# Shaping a minibinder against a gene transfer agent family protein

The target is a gene transfer agent family protein from Pseudomonadota, possibly a single domain of it. The binding site is mostly helical and flanked by loops and a short stretch of strand. The binder is a helical minibinder of 80 residues. Every structure and outcome here is a computational prediction, and none comes from an assay.

Target sequence: MTRDASIDLDFADGTYRFCLRYGELMELQEKTDAGPVWVLNRLMLPTAENRGWRVEDIVHVLRLGLIGGGMKPSDALRLVRTYVEARPPMECLLHAQAVLSAALMGAPDEAQKKSAAEPGSQPASEASGASVKPSAQVPQ

Starting binder: DDEEDDEFIDKLLEEYGFTDPSLKKLMKLVLKILKKGFKNLFKDDQKSDKETKKQIKKEYKANLKYFVKQFKIEKKAKKQ

The predicted pose of the binder on its target:
């Protein structure tokens, strides 16, 4: 991500920060079995070909967005279960559109007031670190 | 245009009796993101890109209209 694709939205019982970074986008791709652009397309522009949005698109965009915005994974799961999975999916369709479109296309300047996306986000891509195992494998 | 889009949203929500400022703010935000994204994606052929952006925005606005209508029906059915 370049500058800051985070947005703050009124969701559930308050105002929450959402941000889908590279790691969250990769997991979204895995969980929805589709590329993020395809998911955005079927969220915003349903057609017979893309068959429209799925409930899991909404759930995972919002859950992973909360995690990327700094929420603990267990808290994000609980929040989404309570306010998305237990309620009609259409209530959060536009939220999912906003979160994913901001991640892929950039948030407007006035929607991104903070980039206090904390350094605590971990770049957990051990795959990128795996290009090298300098002192490899010394078994004990 | 931004003002044209804002008027569309205000009129649509008013027609269906929605006064929730969070919903209005959210719809305006999504259209703003869409417009900004098109600027970044379609720089090469300005005339063809302009017509494509216009058509996509028109289709999305039709989807917003459908969404608001269905959302109103859903809310009304739950109260009755």
């Amino acid at each position: 991500m370049t500058r800051d694709a985070s947005i703050d939205l009124d969701f559930a019982d308050g105002t929450y920060r959402f941000c889908l970074r590279y790691g969250e986008l990769m997991e979204l791709q895995e969980k929805t079995d589709a590329g993020p652009v395809w998911v955005l397309n079927r969220l915003m522009l349903p057609t017979a070909e893309n068959r429209g949005w799925r409930v899991e698109d909404i759930v995972h965009v919002l859950r992973l967005g909360l995690i990327g915005g700094g929420m603990k994974p267990s808290d994000a799961l609980r929040l989404v279960r309570t306010y998305v999975e237990a309620r009609p999916p259409m209530e959060c369709l536009l939220h999912a559109q906003a979160v994913l479109s901001a991640a892929l296309m950039g948030a407007p300047d006035e929607a991104q007031k903070k980039s206090a996306a904390e350094p605590g986000s971990q770049p957990a891509s051990e795959a990128s670190g795996a290009s090298v195992k300098p002192s490899a494998q010394v078994p004990q | 245009d931004d003002e044209e889009d804002d008027e569309f949203i205000d009129k649509l929500l008013e027609e269906y009796g929605f006064t929730d400022p969070s919903l209005k703010k959210l719809m305006k935000l999504v259209l703003k993101i869409l417009k900004k994204g098109f600027k970044n994606l379609f720089k090469d052929d300005q005339k063809s890109d302009k017509e494509t952006k216009k058509q996509i925005k028109k289709e999305y606005k039709a989807n917003l209209k459908y969404f608001v209508k269905q959302f109103k029906i859903e809310k009304k059915a739950k109260k009755q």

The binder's helix 2 lies along the target from Leu94 to Pro108, while its helix 3 covers target Met44, Met90 and Leu93. Each candidate carries a few swaps in the binder and is compared with the parent, the best design so far.

## The rim and the patch around target Met90

The first candidate changes serine 22 to valine, leucine 29 to serine and lysine 78 to arginine. In the parent, Ser22 hydrogen-bonds to target Asp10, Leu29 rests on target Pro108, and Lys78 grazes target Pro88. By the model, this candidate is far less likely to bind. It has no reliable placement, so its contacts are unknown. Valine lacks serine's hydroxyl and serine lacks leucine's nonpolar bulk, so either loss could matter.

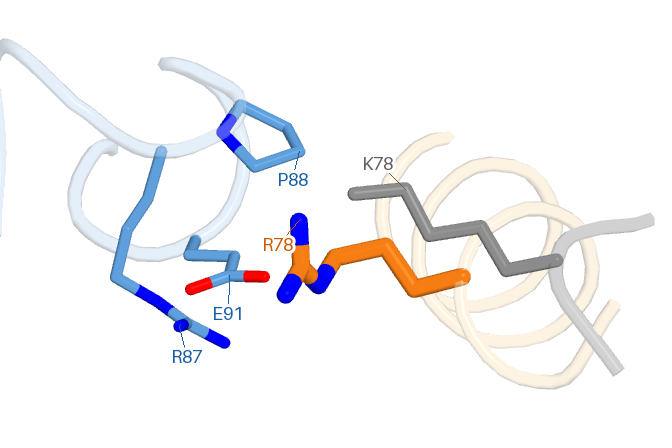
Lysine 78 to arginine, laid onto the parent's pose, with the old side chain gray, the new one orange, and target Arg87, Pro88 and Glu91 blue. Only one of the repeated predictions is pictured each time, with dashes for its possible hydrogen bonds; the text goes by what most predictions agree on, which may be fewer bonds.

Next come tyrosine 66 to glutamate and phenylalanine 67 to tryptophan. Tyr66 has no lasting contact, while Phe67 sits against target Met90, Leu93 and Leu94. The model finds this candidate more likely to bind, and it becomes the parent with both swaps. Trp67 keeps those neighbors and adds a hydrogen bond to the backbone of target Met90, while Glu66 stays clear. Binder Leu64 also reaches target Leu94. A broad ring with an NH donor plausibly suits this patch, though neither swap is tested alone.

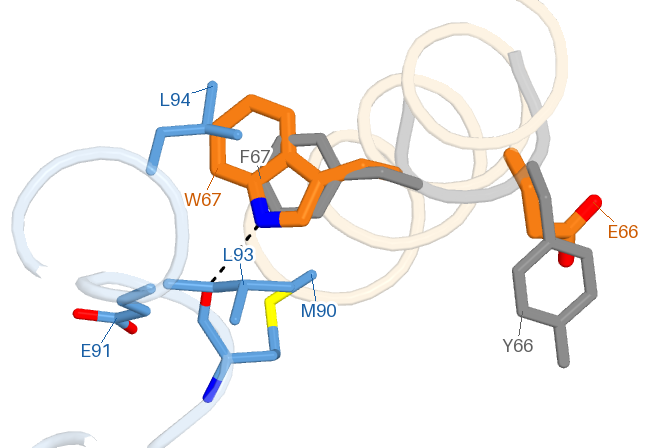
Phenylalanine 67 to tryptophan and tyrosine 66 to glutamate, with target Met90, Glu91, Leu93 and Leu94.

Another candidate takes leucine 26 to glutamine, isoleucine 33 to valine and glutamate 74 to tyrosine. Leu26 touches target Leu94 and His95; Ile33 touches target Ser101, Ala102, Met105 and Pro108; and Glu74 lies by target Pro88 and the like-charged Glu91. Binding is predicted to be much less likely. The binder shifts, and its Ser22 leaves target Asp10. Gln26 bonds to the backbone of target Asp8, Tyr74 bonds to that of target Ala12, and Val33 misses target Met105. The new hydrogen bonds apparently cannot replace the lost nonpolar packing.

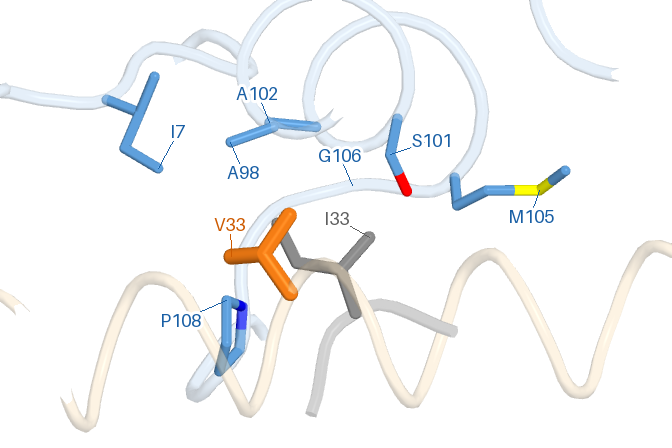
Isoleucine 33 to valine, with target Ile7, Ala98, Ser101, Ala102, Met105 and Pro108.

Leucine 41 to alanine is then paired with lysine 78 to phenylalanine. Leu41 makes no regular contact, and Lys78 sits near the similarly positive target Arg87. The candidate is less likely to bind, by the model. Ala41 remains off the interface, and Phe78 meets target Trp53 and Met90 in a shifted pose that separates binder Ser22 from target Asp10 and binder Tyr60 from target Met44. The new ring may pull the binder away from a better fit.

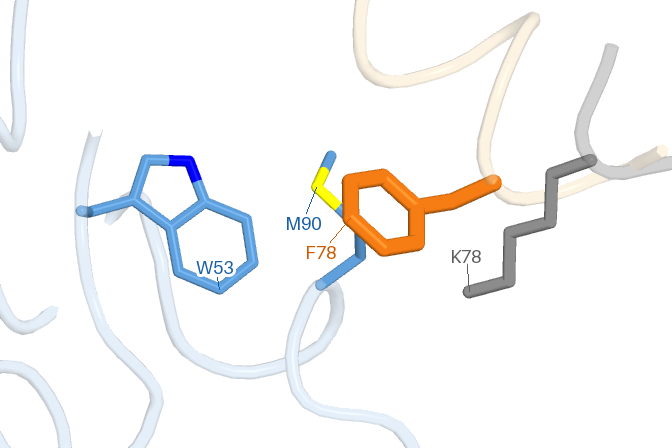
Lysine 78 to phenylalanine, with the old binder laid onto the new pose, beside target Trp53 and Met90.

The following swaps are glutamine 70 to lysine, phenylalanine 71 to tyrosine and lysine 75 to arginine. Gln70 brushes target Met90, Phe71 covers target Met90 and Glu91, and Lys75 is near target Arg87. The model rates binding about as likely as before, and the parent stays. Lys70 and Tyr71 repeat the old contacts, while Arg75 has none that persist. This edge seems to tolerate substitutes of similar shape.

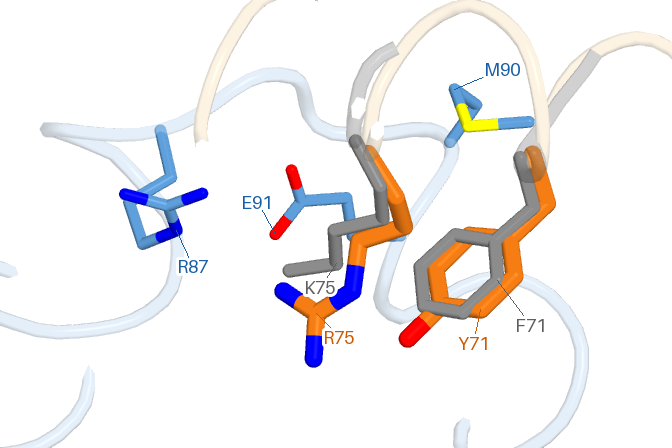
Phenylalanine 71 to tyrosine and lysine 75 to arginine, with target Arg87, Met90 and Glu91.

Now leucine 29 to proline accompanies phenylalanine 71 to tryptophan, replacing the side chains on target Pro108 and on target Met90 and Glu91, respectively. Predicted binding becomes far less likely, and no dependable pose emerges. Proline cannot donate a backbone hydrogen bond and may disrupt helix 2, though crowding by Trp71 is also possible.

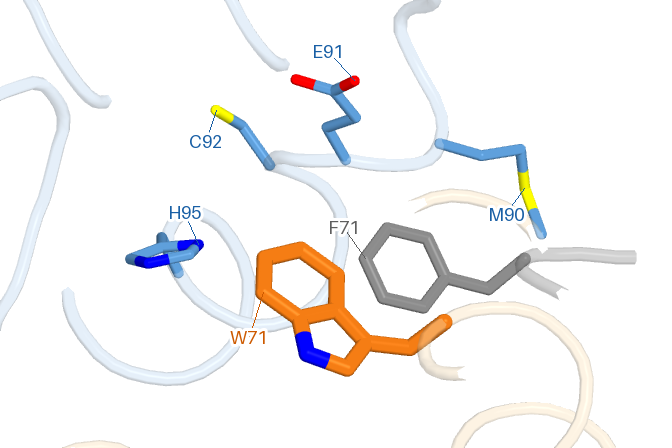
Phenylalanine 71 to tryptophan, with target Met90, Glu91, Cys92 and His95.

## Around target Met44 and Gln97

This candidate combines valine 30 to isoleucine, tyrosine 60 to isoleucine and phenylalanine 71 to alanine. Val30 touches target Ala98, Tyr60 leans on target Met44 and hydrogen-bonds to target Gln97, and Phe71 covers target Met90 and Glu91. By the model, it is much less likely to bind. Ile30 adds contact with target Leu94, but Ile60 falls out of touch and Ala71 only skims target Met90. Removing both aromatic rings is the probable cost.

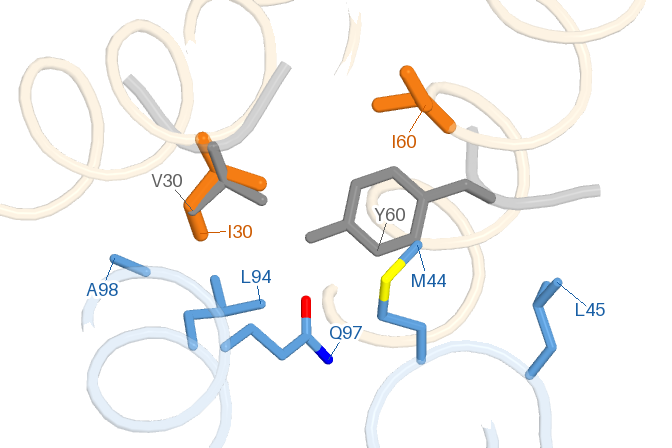
Valine 30 to isoleucine and tyrosine 60 to isoleucine, with target Met44, Leu45, Leu94, Gln97 and Ala98.

Next are glycine 37 to tyrosine, asparagine 40 to tryptophan and glutamate 59 to tryptophan. Gly37 just reaches target Met105, Asn40 has no stable partner, and Glu59 grazes target Leu45. The model judges binding far less likely and cannot place the binder with confidence. The large rings may not fit, especially where glycine allowed a close approach, but there are no contacts to confirm this.

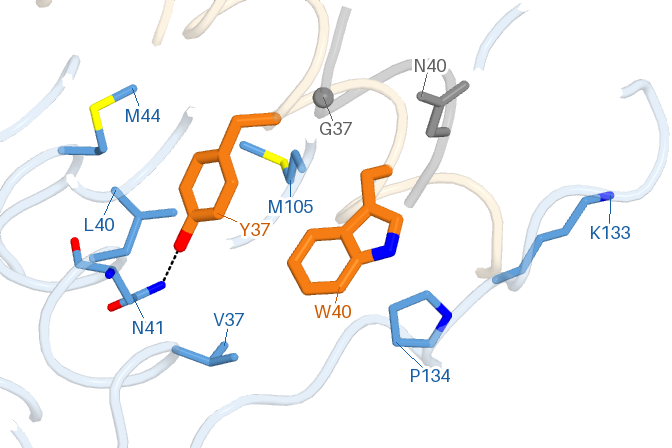
Glycine 37 to tyrosine and asparagine 40 to tryptophan, with target Val37, Leu40, Asn41, Met44 and Met105.

Tyrosine 60 to threonine comes with glutamate 74 to glutamine. Tyr60 links target Met44 and Gln97, and Glu74 adjoins target Pro88 and Glu91. This candidate is predicted to be far less likely to bind. Gln74 replaces a charge repulsion with a hydrogen bond to target Glu91, but Thr60 loses touch, and binder Asn63 loses its bond to the backbone of target Met44. Isoleucine at position 60 came with the same losses, suggesting that tyrosine's reach supports this region.

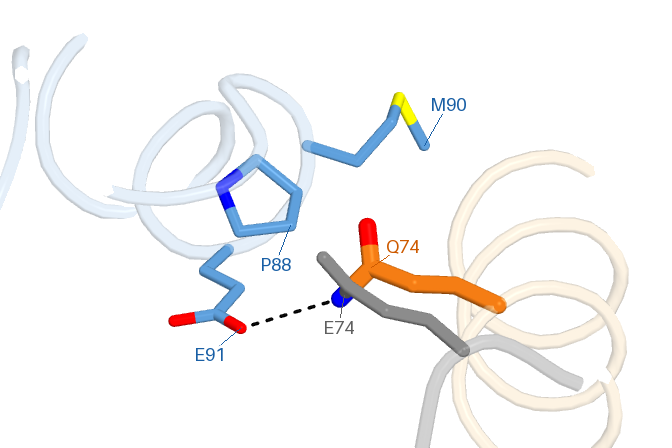
Glutamate 74 to glutamine, with target Pro88, Met90 and Glu91.

Glutamate 74 to glutamine returns, now with asparagine 63 to phenylalanine. The parent's Glu74 is beside target Pro88 and Glu91, and its Asn63 bonds to the backbone of target Met44. Binding is less likely, by the model. In a shifted pose, Phe63 lies on target Met44 and Leu45, Gln74 bonds to target Trp53, and binder Ser22 leaves target Asp10. Nonpolar contact seems a poor substitute for a well-aimed backbone hydrogen bond.

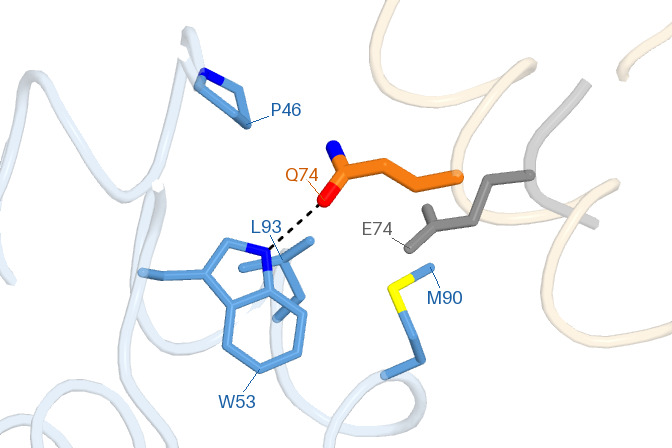
Glutamate 74 to glutamine, with the old binder laid onto the new pose, near target Pro46, Trp53, Met90 and Leu93.

Another set is isoleucine 33 to valine, tyrosine 60 to arginine and glutamine 70 to glycine. Ile33 nestles among target Ser101, Ala102, Met105 and Pro108, Tyr60 spans target Met44 and Gln97, and Gln70 brushes target Met90. The model makes binding much less likely and offers no trustworthy pose. A smaller side chain, a lost ring and a helix-loosening glycine could each contribute.

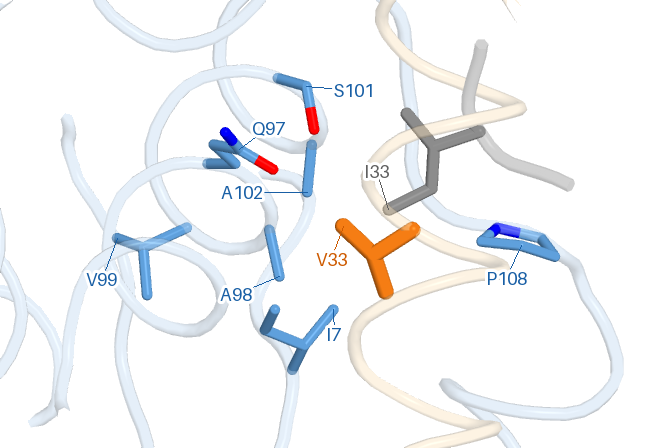
Isoleucine 33 to valine, laid onto the parent's pose, with target Ile7, Ala98, Ser101, Ala102 and Pro108.

## Along helix 2 and across to helix 3

Here the swaps are leucine 29 to tyrosine, asparagine 63 to glutamate and tryptophan 67 to valine. Leu29 touches target Pro108, Asn63 bonds to the backbone of target Met44, and Trp67 fills the patch around target Met90. The candidate is less likely to bind, by the model. Tyr29 keeps target Pro108 and adds target Ile7 and Leu9. However, Glu63 instead rests against target Pro46, and Val67 no longer reaches target Leu93. Both backbone hydrogen bonds disappear, which may outweigh the gain.

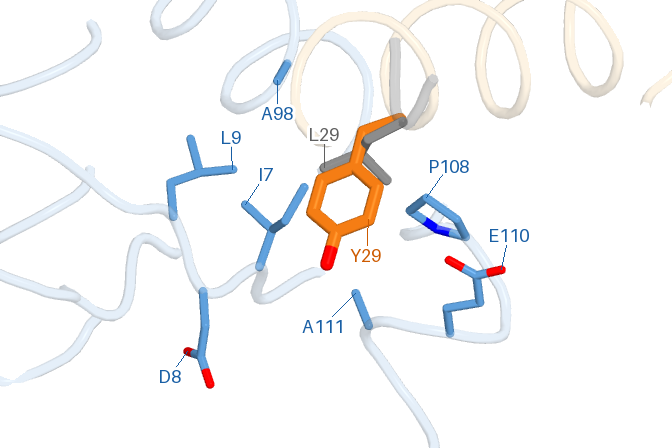
Leucine 29 to tyrosine, with target Ile7, Leu9 and Pro108.

The next candidate carries glutamate 3 to lysine, valine 30 to isoleucine and leucine 41 to alanine. Of the old residues, only Val30 has a steady contact, with target Ala98. The model considers this one more likely to bind, so it becomes the parent with all three swaps. Ile30 extends to target Leu94, while Lys3 and Ala41 stay off the interface. Binder Leu34 gains target Met105, and binder Glu59 settles against target Leu45. Isoleucine's extra carbon may fill a gap, although the other swaps could help indirectly. Ile30 and Ala41 each appeared earlier in poorer candidates, showing how companion swaps can obscure a residue's worth.

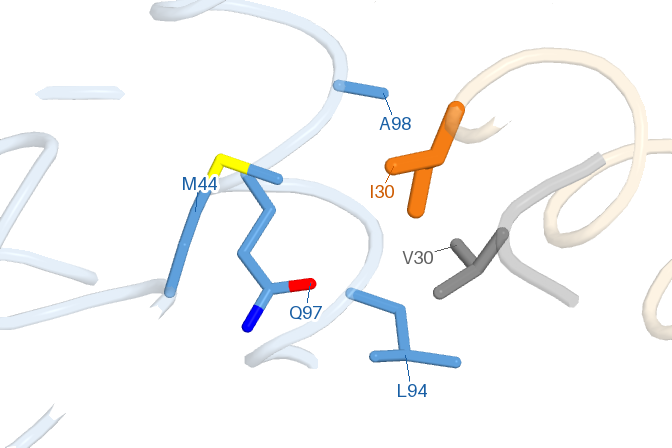
Valine 30 to isoleucine, with target Met44, Leu94, Gln97 and Ala98.

Leucine 34 to methionine is tried with isoleucine 56 to glutamate. Leu34 lies between target Met44 and Met105, and Ile56 lightly touches target Leu45. Binding is computed to be far less likely. Met34 keeps only target Met44, Glu56 grazes target Ala136, and the binder shifts off target Asp10 and Leu9. Leucine's shape may matter, or the new charge may be unwelcome near target Leu45.

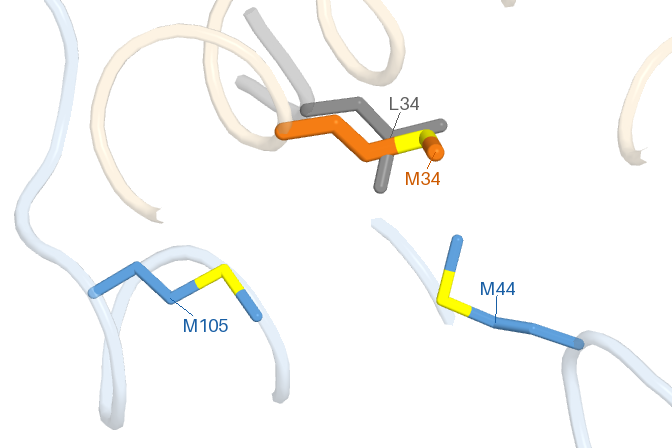
Leucine 34 to methionine, with target Met44 and Met105.

Then come leucine 34 to isoleucine, asparagine 63 to tyrosine and lysine 75 to leucine. Leu34 bridges target Met44 and Met105, Asn63 bonds to the backbone of target Met44, and Lys75 now has no regular partner. By the model, this candidate is less likely to bind. Ile34 keeps both methionines, Tyr63 covers target Met44 and Leu45, and Leu75 finds target Met90. Yet the binder again slides off target Asp10 and Leu9. As with Phe63, a ring displaces a backbone hydrogen bond, a plausible cause.

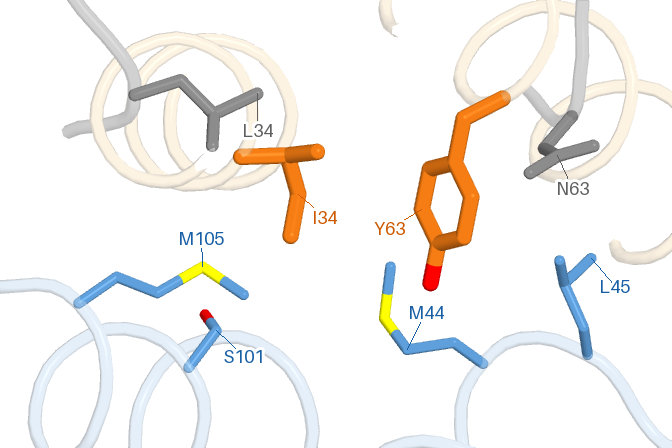
Asparagine 63 to tyrosine and leucine 34 to isoleucine, with the old binder laid onto the new pose, beside target Met44, Leu45, Ser101 and Met105.

A further candidate changes leucine 29 to asparagine, leucine 34 to aspartate and glutamate 59 to serine. Leu29 rests on target Pro108, Leu34 on target Met44 and Met105, and Glu59 on target Leu45. It is much less likely to bind, by the model, and has no credible pose. Polar groups probably suit these nonpolar surfaces badly, particularly a charge between methionines.

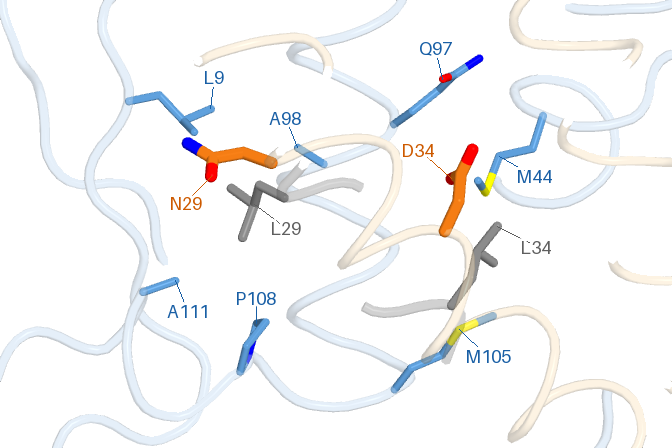
Leucine 34 to aspartate and leucine 29 to asparagine, laid onto the parent's pose, with target Met44, Met105 and Pro108.

## The whole interface

The best design carries Lys3, Ile30, Ala41, Glu66 and Trp67. By the model, it is far more likely to bind than the starting binder, and its interface is confidently predicted.

Final binder: DDKEDDEFIDKLLEEYGFTDPSLKKLMKLILKILKKGFKNAFKDDQKSDKETKKQIKKEYKANLKEWVKQFKIEKKAKKQ

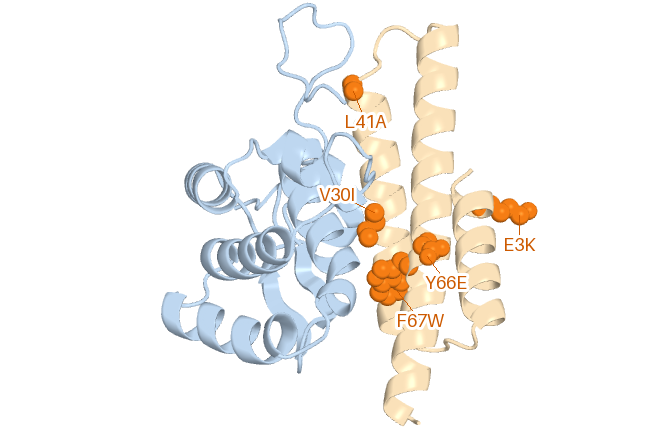
The final complex, with the target pale blue, the binder pale orange and the side chains that differ from the start as orange spheres.

Because swaps came in groups, preferences at single positions are inferences. On binder helix 2, the predictions favor a nonpolar stripe of Leu26, Leu29, Ile30, Ile33 and Leu34, covering target Leu94, Ala98, Met105, Pro108 and Met44. Polar contacts border it: binder Ser22 bonds to target Asp10, and binder Lys32 and Lys36 form salt bridges with target Glu110 and Asp109.

On binder helix 3, they favor Tyr60 against target Met44 and Gln97, Asn63 and Trp67 bonding to the target backbone, and phenylalanine or tyrosine at position 71. They disfavor polar residues or proline in the stripe, trimming Ile33, replacing Tyr60 or Asn63, and adding bulky rings together at positions 37, 40 and 59. Above all, they favor filling out the existing fit, since every candidate that shifts the binder off target Asp10 is predicted to be less likely to bind, whatever contacts it gains.